The starting design was a 67-residue minibinder that sat along a strand and the neighbouring helix of its target, an Asp23/Gls24 family envelope stress response protein from an Erysipelotrichaceae bacterium (possibly one domain of it). Every structure and binding outcome here was computed, not measured.

Target sequence: MIKLSDNENGIIVLKKDVFTSIAYISALEEKGILLDKGTFKKHVTCKIQEGKVSVAIDLKIRYGQNVQKTCTNVQNRVYKSIHDMTDIKCEVVDVNVIGFNFSAQ

Starting binder sequence: VIIPYRVGDELLDVSLEQDDEGEWWFVVRGRGAERPLFRIRYEGREIPPDREAAIRALADEHLANNN

Modelled complex:
């Protein structure tokens, strides 16, 4: 959890699920990657240590895509989306390529 | 073992590393960087005894031709 505020009006706390949900949604905007819809909780993880947020994404890449560019684009999308929506800058966004999709599409 | 690998004008450090759960990864770093840019799960049935040759082959497969 990350505490955003703690004042006379109360406390605002962000749970890990907020960060993994934002990461999942923003990663899906990148064309040429595959995230299993039913198992995104296993493939998008968040770690919060000493007020620092780190996210890891396990994804597959469509065969024929530029791997380095695709991974960098995903990282940038996730960094930006989390910062825009929560005002928190992630310490790390890790991208783990767990396979390739060989579909003829 | 960490091997320098050139992609266009960019020099990268590539390696084959095992994580805490026993999975092997082809790891790509910027030159001299401690933290990976990204990593690709190694899908081979076994790790080749010539580690440097295996790493170069993985880099040729994933970086040289840019999928």
């Amino acid at each position: 959890m990350i505490k955003l505020s703690d004042n006379e009006n109360g406390i605002i706390v962000l749970k890990k699920d907020v960060f993994t949900s934002i990461a999942y949604i923003s990663a899906l905007e990148e064309k040429g990657i595959l995230l299993d819809k039913g198992t995104f909780k296993k493939h998008v993880t968040c770690k919060i240590q000493e007020g620092k947020v780190s996210v890891a994404i396990d994804l597959k890449i469509r065969y024929g895509q530029n791997v380095q560019k695709t991974c960098t684009n995903v990282q940038n999308r996730v960094y930006k989306s989390i910062h825009d929506m929560t005002d928190i800058k992630c310490e790390v966004v890790d991208v783990n390529v767990i396979g390739f999709n060989f579909s003829a599409q | 073992v960490i091997i320098p690998y050139r992609v266009g004008d960019e020099l990268l450090d590539v390696s084959l590393e095992q994580d805490d759960e026993g999975e092997w990864w082809f790891v790509v770093r910027g030159r001299g960087a401690e933290r990976p840019l990204f990593r690709i799960r190694y899908e081979g049935r076994e790790i080749p005894p010539d580690r440097e040759a295996a790493i170069r082959a993985l880099a040729d497969e994933h970086l040289a031709n840019n999928n």

The binder's fourth strand paired with the target's strand, Arg39 and Arg41 making backbone hydrogen bonds to target Val95 and Val97. Binder Phe38 rested against the target helix at Val67, Gln68 and Cys71, while binder Ile40 met target Val97 and Phe100. Loop and helix residues added contacts around this core. Each variant was built on, and compared with, the best design so far, called the template.

## Variant 1: Trp25Leu

The Trp25Leu variant's predicted engagement with the target faded sharply. Trp25, on the binder's third strand, had covered target Asn96 and Ile98, and with leucine the complex could not be modelled reliably. The broad indole ring probably supplied a surface that the smaller side chain could not match.

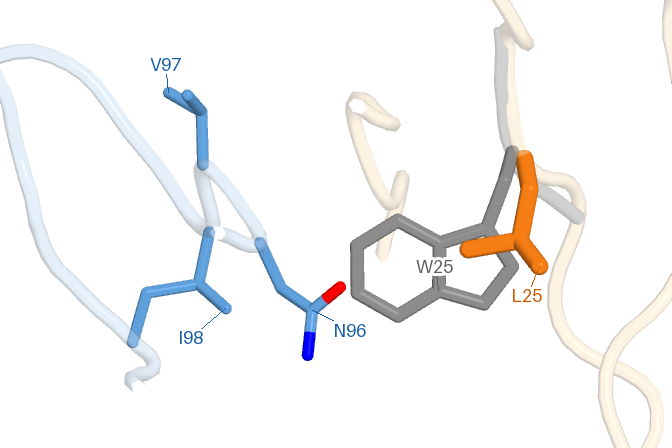
Trp25Leu on the template's pose near target Asn96, Val97 and Ile98, with the old side chain gray, the new one orange and target residues blue. Only one of the repeated predictions is pictured each time, with dashes for its possible hydrogen bonds; a bond that most other predictions lack is treated as absent in the text.

## Variant 2: Asn67Gln

Put simply, Asn67Gln left the binder predicted to stick much as before. The binder's last residue had only grazed target Asn66, and the longer glutamine found no lasting partner, so there seemed little to lose. The template was kept.

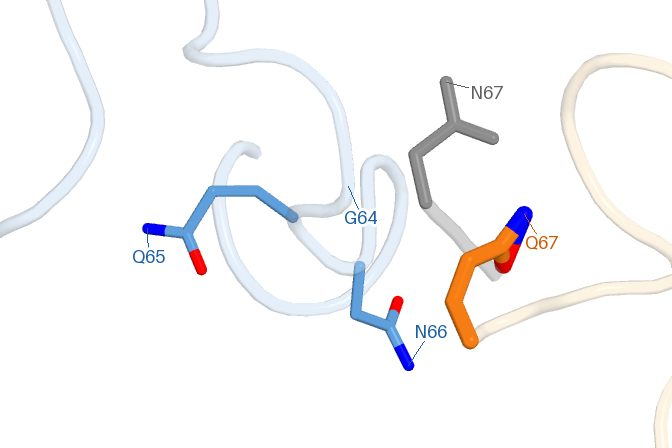
Asn67Gln near target Gly64, Gln65 and Asn66, with the old binder laid onto the new pose.

## Variant 3: Glu10Thr and Arg41Gln

Glu10Thr with Arg41Gln was evaluated for binding, and the prediction was unfavorable. Glu10, on the binder's second strand, had hydrogen-bonded to target Gln68. Binder Arg41 had lain against target Ile98 and bonded to its backbone. The variant's placement was uncertain, and either shorter side chain might have fallen short of its partner.

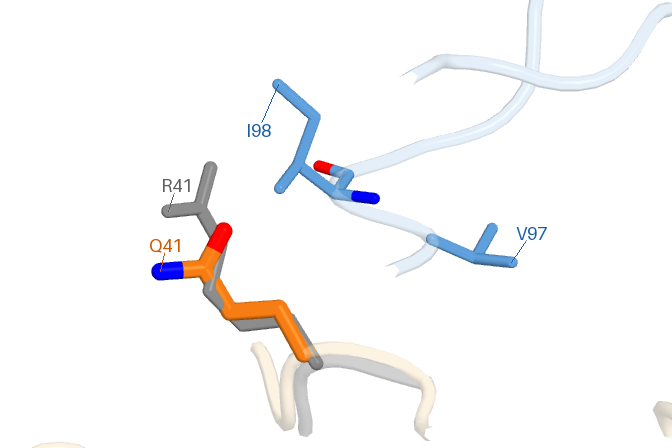
Arg41Gln beside target Val97 and Ile98.

## Variant 4: Gly30Arg and Pro36Ser

With Gly30Arg and Pro36Ser, engagement with the target likely intensified. Neither binder loop position had held a stable contact. Now Arg30 brushed target Thr72 and Ser36 brushed target Asp94. Such light touches hardly explained the gain, and swapping out glycine and proline may also have reshaped the loop. Both edits entered the template.

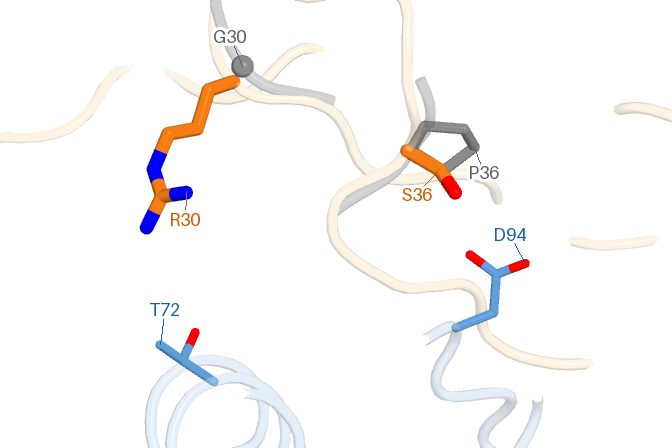
Gly30Arg and Pro36Ser with target Thr72 and Asp94.

## Variant 5: Arg39Glu and Leu63Gln

Arg39Glu and Leu63Gln together made the binder stick far less tightly in the prediction. The side chain of binder Arg39 had lain along target Asn96 and hydrogen-bonded to it, while Leu63, in the binder's helix, had met target Val67. No dependable arrangement emerged. Either the charge reversal or the loss of a hydrophobic side chain could have been responsible.

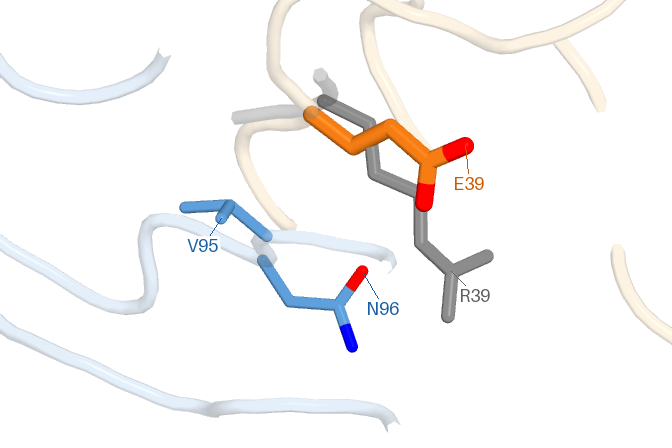
Arg39Glu on the template's pose, near target Val95 and Asn96.

## Variant 6: Phe38Leu and Arg39Lys

The computed verdict on Phe38Leu with Arg39Lys was strongly unfavorable. Binder Phe38 had leaned on the target helix and Arg39 on target Asn96, and the variant could not be placed with confidence. Lysine kept the charge but lacked arginine's flat, hydrogen-bonding tip, and leucine offered less surface than phenylalanine. Their separate costs remained unknown.

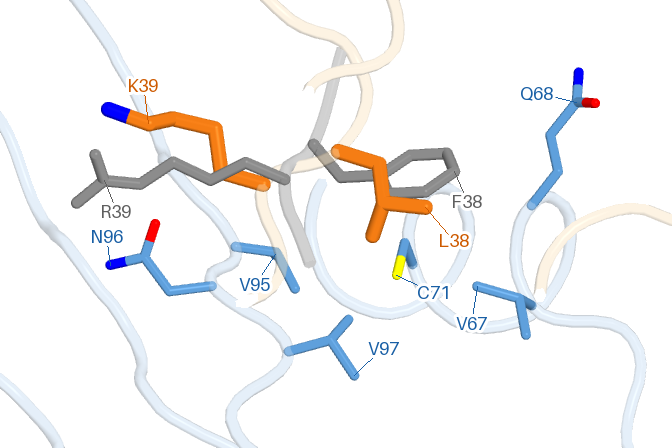
Phe38Leu and Arg39Lys on the template's pose, with target Val67, Gln68, Cys71 and Val95 to Val97.

## Variant 7: Leu37Met and Phe38Ile

With Leu37Met and Phe38Ile, predicted engagement remained about steady. Binder Met37 kept the backbone bond to target Gln75 and added contacts with Asp94 and Val95. Binder Ile38 held target Cys71 but traded Val67 and Gln68 for Gln75. Elsewhere, binder Arg30 and Ser36 gained hydrogen bonds, and Arg35 left target Val92.

An aromatic ring at position 38 thus appeared dispensable, at least alongside Met37. Neither edit was carried forward.

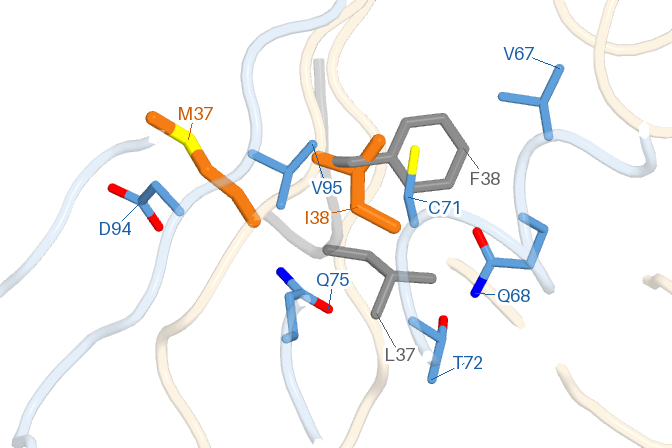
Phe38Ile and Leu37Met among target Val67, Gln68, Cys71, Thr72, Gln75, Asp94 and Val95.

## Variant 8: Glu61Met and His62Ser

Put simply, Glu61Met and His62Ser were predicted to loosen the binder's hold. In the binder's helix, Met61 still touched target Tyr63 but lost the hydrogen bond glutamate had made to it. His62 had rested against target Tyr63 and Phe100, whereas Ser62 contacted target Val67, partly through the backbone. The new contacts apparently did not repay the losses around those aromatic rings.

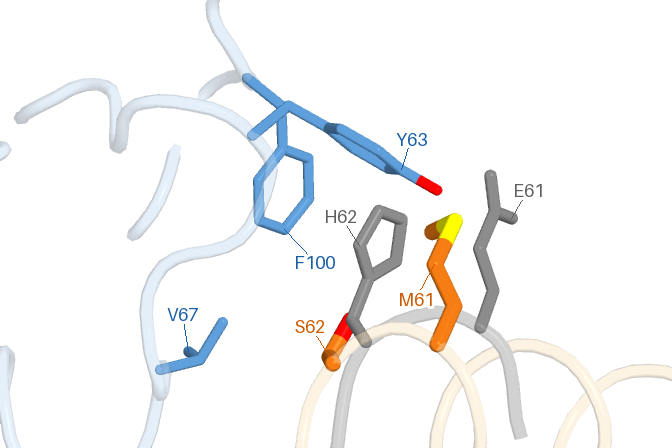
His62Ser and Glu61Met near target Tyr63, Val67 and Phe100.

## Variant 9: Leu63Ala

Leu63Ala was evaluated alone, and the predicted effect on binding was strongly unfavorable. Alanine lost the leucine's contact with target Val67, although binder His62 now met that residue and binder Val7 reached target Gln68. The drop was large for so small a contact, suggesting that Leu63 also helped position the binder's helix.

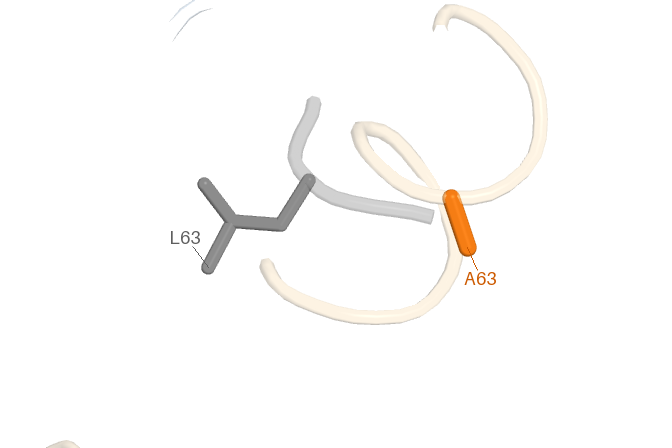
Leu63Ala, with the old binder laid onto the new pose and no target residue close enough to draw.

## Variant 10: Leu37Phe and Ile40Arg

With Leu37Phe and Ile40Arg, engagement likely faded a great deal, and the binder's position became uncertain. Binder Leu37 had bonded to target Gln75 through its backbone, which phenylalanine could in principle also do. Binder Ile40 had nestled against target Val97 and Phe100. A charge on that hydrophobic patch was the more plausible culprit, though it was not tested alone.

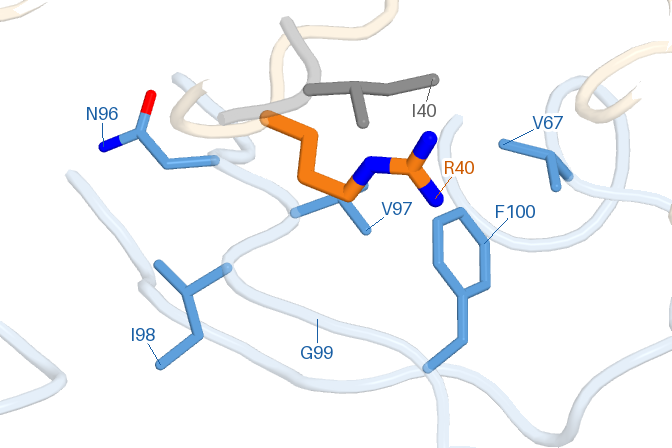
Ile40Arg on the template's pose, with target Val67 and Asn96 to Phe100.

## Variant 11: Gly32Asp and Arg35Lys

Gly32Asp and Arg35Lys made the modelled binder stick more tightly. Binder loop position 32 stayed clear of the target, while position 35 exchanged contact with target Val92 for a salt bridge to Glu91. Binder Ser36 gained hydrogen bonds to target Tyr79 and the Val93 backbone, and Leu37 a backbone bond to target Asp94.

The loop seemed better seated, even though binder Phe38 lost target Val67 and Arg41 lost its bond to the Ile98 backbone. Both edits joined the template.

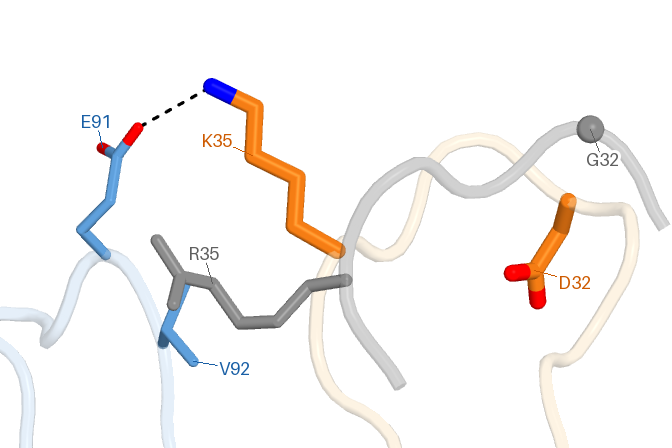
Arg35Lys and Gly32Asp with target Glu91 and Val92, the old binder laid onto the new pose.

## Variant 12: Lys35Asp and Leu63Met

For Lys35Asp with Leu63Met, the predicted call was strongly unfavorable, and no trustworthy complex was obtained. Aspartate replaced the binder's partner for target Glu91 with a like charge, which would be expected to repel it. Binder Leu63 had only skimmed target Gln68, but had already proved sensitive, so either edit could have mattered.

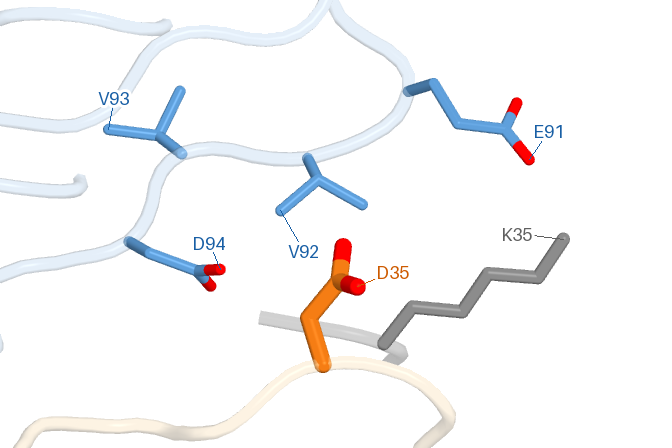
Lys35Asp on the template's pose, near target Glu91 to Asp94.

## Variant 13: Arg30Ala and Arg41Asp

Predicted engagement fell steeply with Arg30Ala and Arg41Asp, leaving the binding geometry unresolved. Alanine could not supply binder Arg30's hydrogen bond to target Thr72. Aspartate, short and a poor strand former, probably suited neither binder Arg41's pairing with target Val97 nor its contact with Ile98.

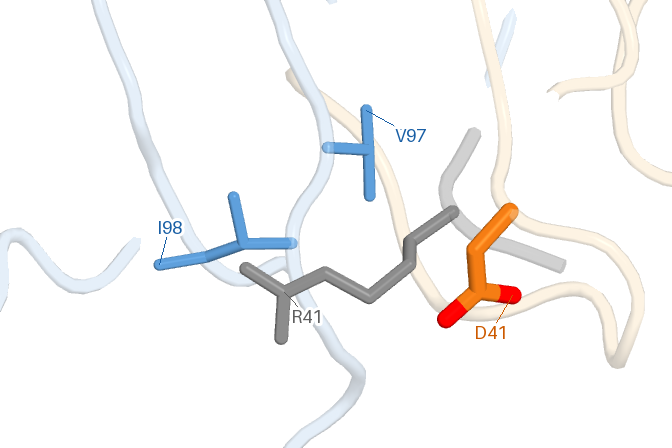
Arg41Asp on the template's pose, beside target Val97 and Ile98.

## Variant 14: Ser36Ile

Put simply, Ser36Ile was predicted to make the binder stick far less tightly. Binder Ser36 had hydrogen-bonded to target Tyr79 and the Val93 backbone, and the variant had no reliable placement. Isoleucine lacks the hydroxyl and adds branched bulk, so this spot probably preferred a small polar residue.

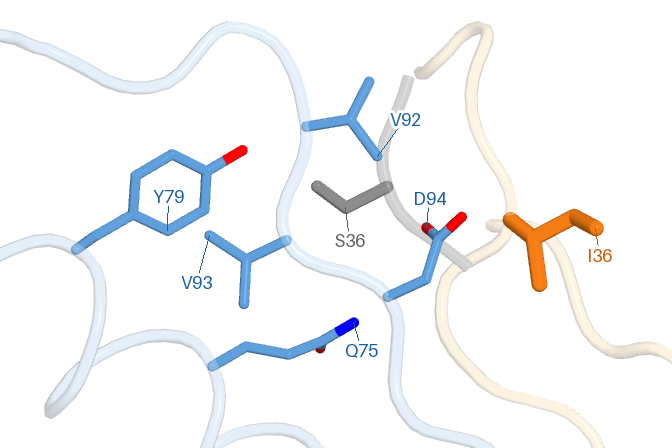
Ser36Ile on the template's pose, among target Gln75, Tyr79, Val92, Val93 and Asp94.

## Variant 15: Leu37Tyr and Leu63Gly

Leu37Tyr with Leu63Gly drew a strongly unfavorable binding prediction. Binder Tyr37 preserved leucine's contacts with target Gln75, Asp94 and Val95, while position 63 merely swapped a faint touch on target Gln68 for one on Asn66. The contacts did not explain the loss. Glycine may have destabilized the binder's helix, consistent with the poor showing of every Leu63 replacement so far.

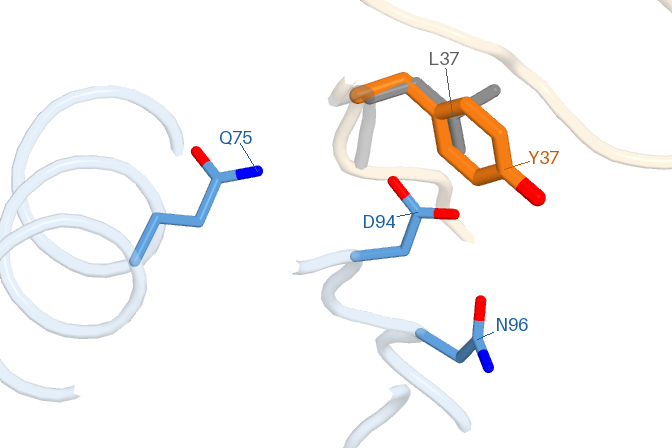
Leu37Tyr with target Gln75, Asp94 and Asn96.

## Variant 16: Lys35Tyr and Leu37Arg

With Lys35Tyr and Leu37Arg, engagement likely faded. Binder Tyr35 gave up the Glu91 salt bridge, lying against target Tyr79 and Val92 and bonding to Gln75 through its backbone. Binder Arg37 formed a salt bridge with target Asp94 but lost the backbone bonds to Asp94 and Val95. Binder Ser36 also lost its hydrogen bonds, so the new contacts seemed to come at the expense of the loop's existing network.

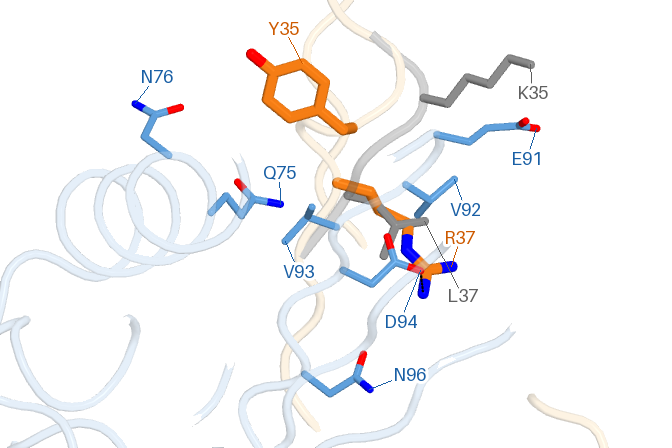
Leu37Arg and Lys35Tyr with target Gln75, Asn76, Glu91 to Asp94 and Asn96.

## Variant 17: Pro49Asp

Pro49Asp left the binder expected to stick about as tightly as before. Neither side chain at this binder loop position made lasting contact with the target, which probably explained the tolerance. The edit was not retained.

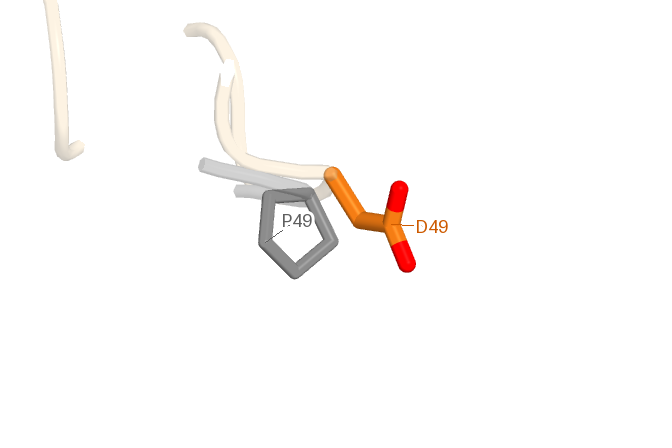
Pro49Asp, with no target residue close enough to draw.

## Variant 18: Asn66Pro

Asn66Pro was evaluated for binding, and the computed call was neutral. Near the binder's end, asparagine had touched the target's own Asn66 and made a backbone hydrogen bond to it. Proline barely reached it, while binder Val7 gained contact with target Gln68. The tail seemed to contribute little, and the template stood.

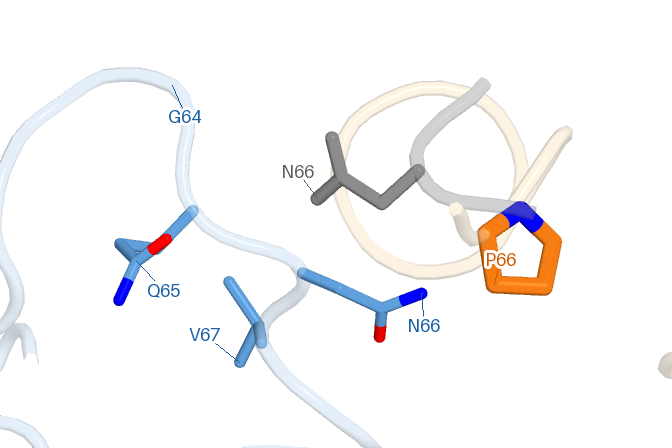
Asn66Pro near target Gly64 to Val67.

## Variant 19: Ala33Gly

The Ala33Gly variant's predicted engagement intensified. Binder position 33 had no persistent target contact before or after, so contacts there offered no explanation. Glycine's backbone freedom may have eased the loop between Arg30 and Lys35 into place. The edit was kept.

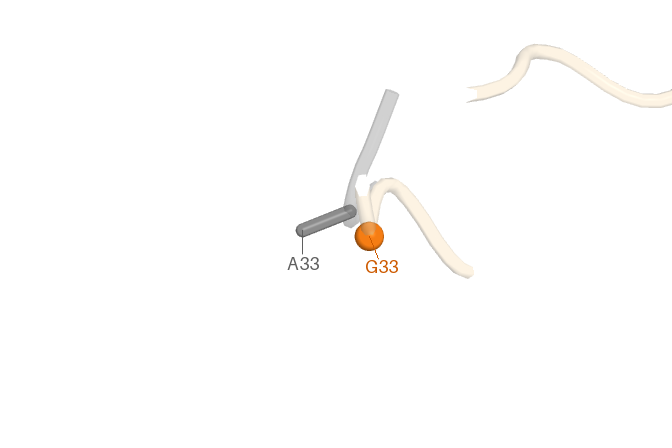
Ala33Gly, with no target residue near enough to be shown.

## The final design

Variant 19 was the best overall, with a confidently modelled interface and far better predicted binding than the start. It carried Gly30Arg, Gly32Asp, Ala33Gly, Arg35Lys and Pro36Ser, all in one loop. Its Arg30 hydrogen-bonded to target Gln75 as well as Thr72.

Final binder sequence: VIIPYRVGDELLDVSLEQDDEGEWWFVVRRRDGEKSLFRIRYEGREIPPDREAAIRALADEHLANNN

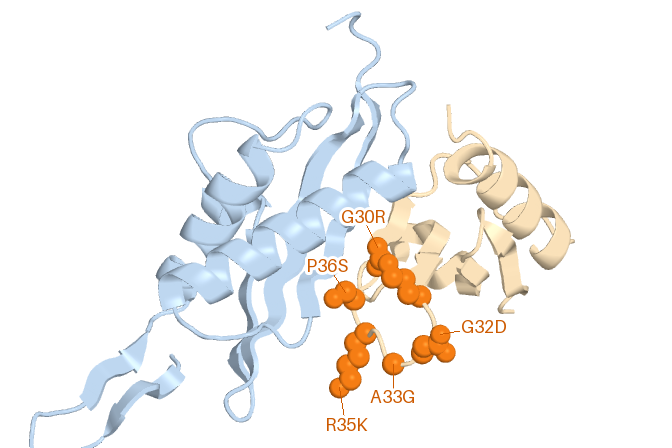
The final complex, target pale blue and binder pale orange, with side chains that differ from the start as orange spheres.

## What this target wanted

The predictions favored a binder that paired its backbone with target Val95 and Val97, flanked by hydrophobic side chains: phenylalanine or possibly isoleucine at binder position 38 against Cys71, isoleucine at 40 against Val97 and Phe100, and tryptophan at 25 over Asn96 and Ile98. They also favored keeping binder Arg39, Arg41, Glu10, Glu61 and His62, although these were only changed in pairs.

In the binder's loop, they favored arginine at 30 reaching the target helix, lysine at 35 facing Glu91, a small hydroxyl side chain at 36 for Tyr79 and Val93, and flexible glycine at 33. Position 37 worked mainly through its backbone, with leucine or methionine.

The clearest things to avoid, each a large predicted loss on its own, were Trp25Leu, Ser36Ile and Leu63Ala, and no variant replacing binder Leu63 fared well. Paired edits also argued against a charge at binder position 40 and acidic residues at 35, 39 or 41.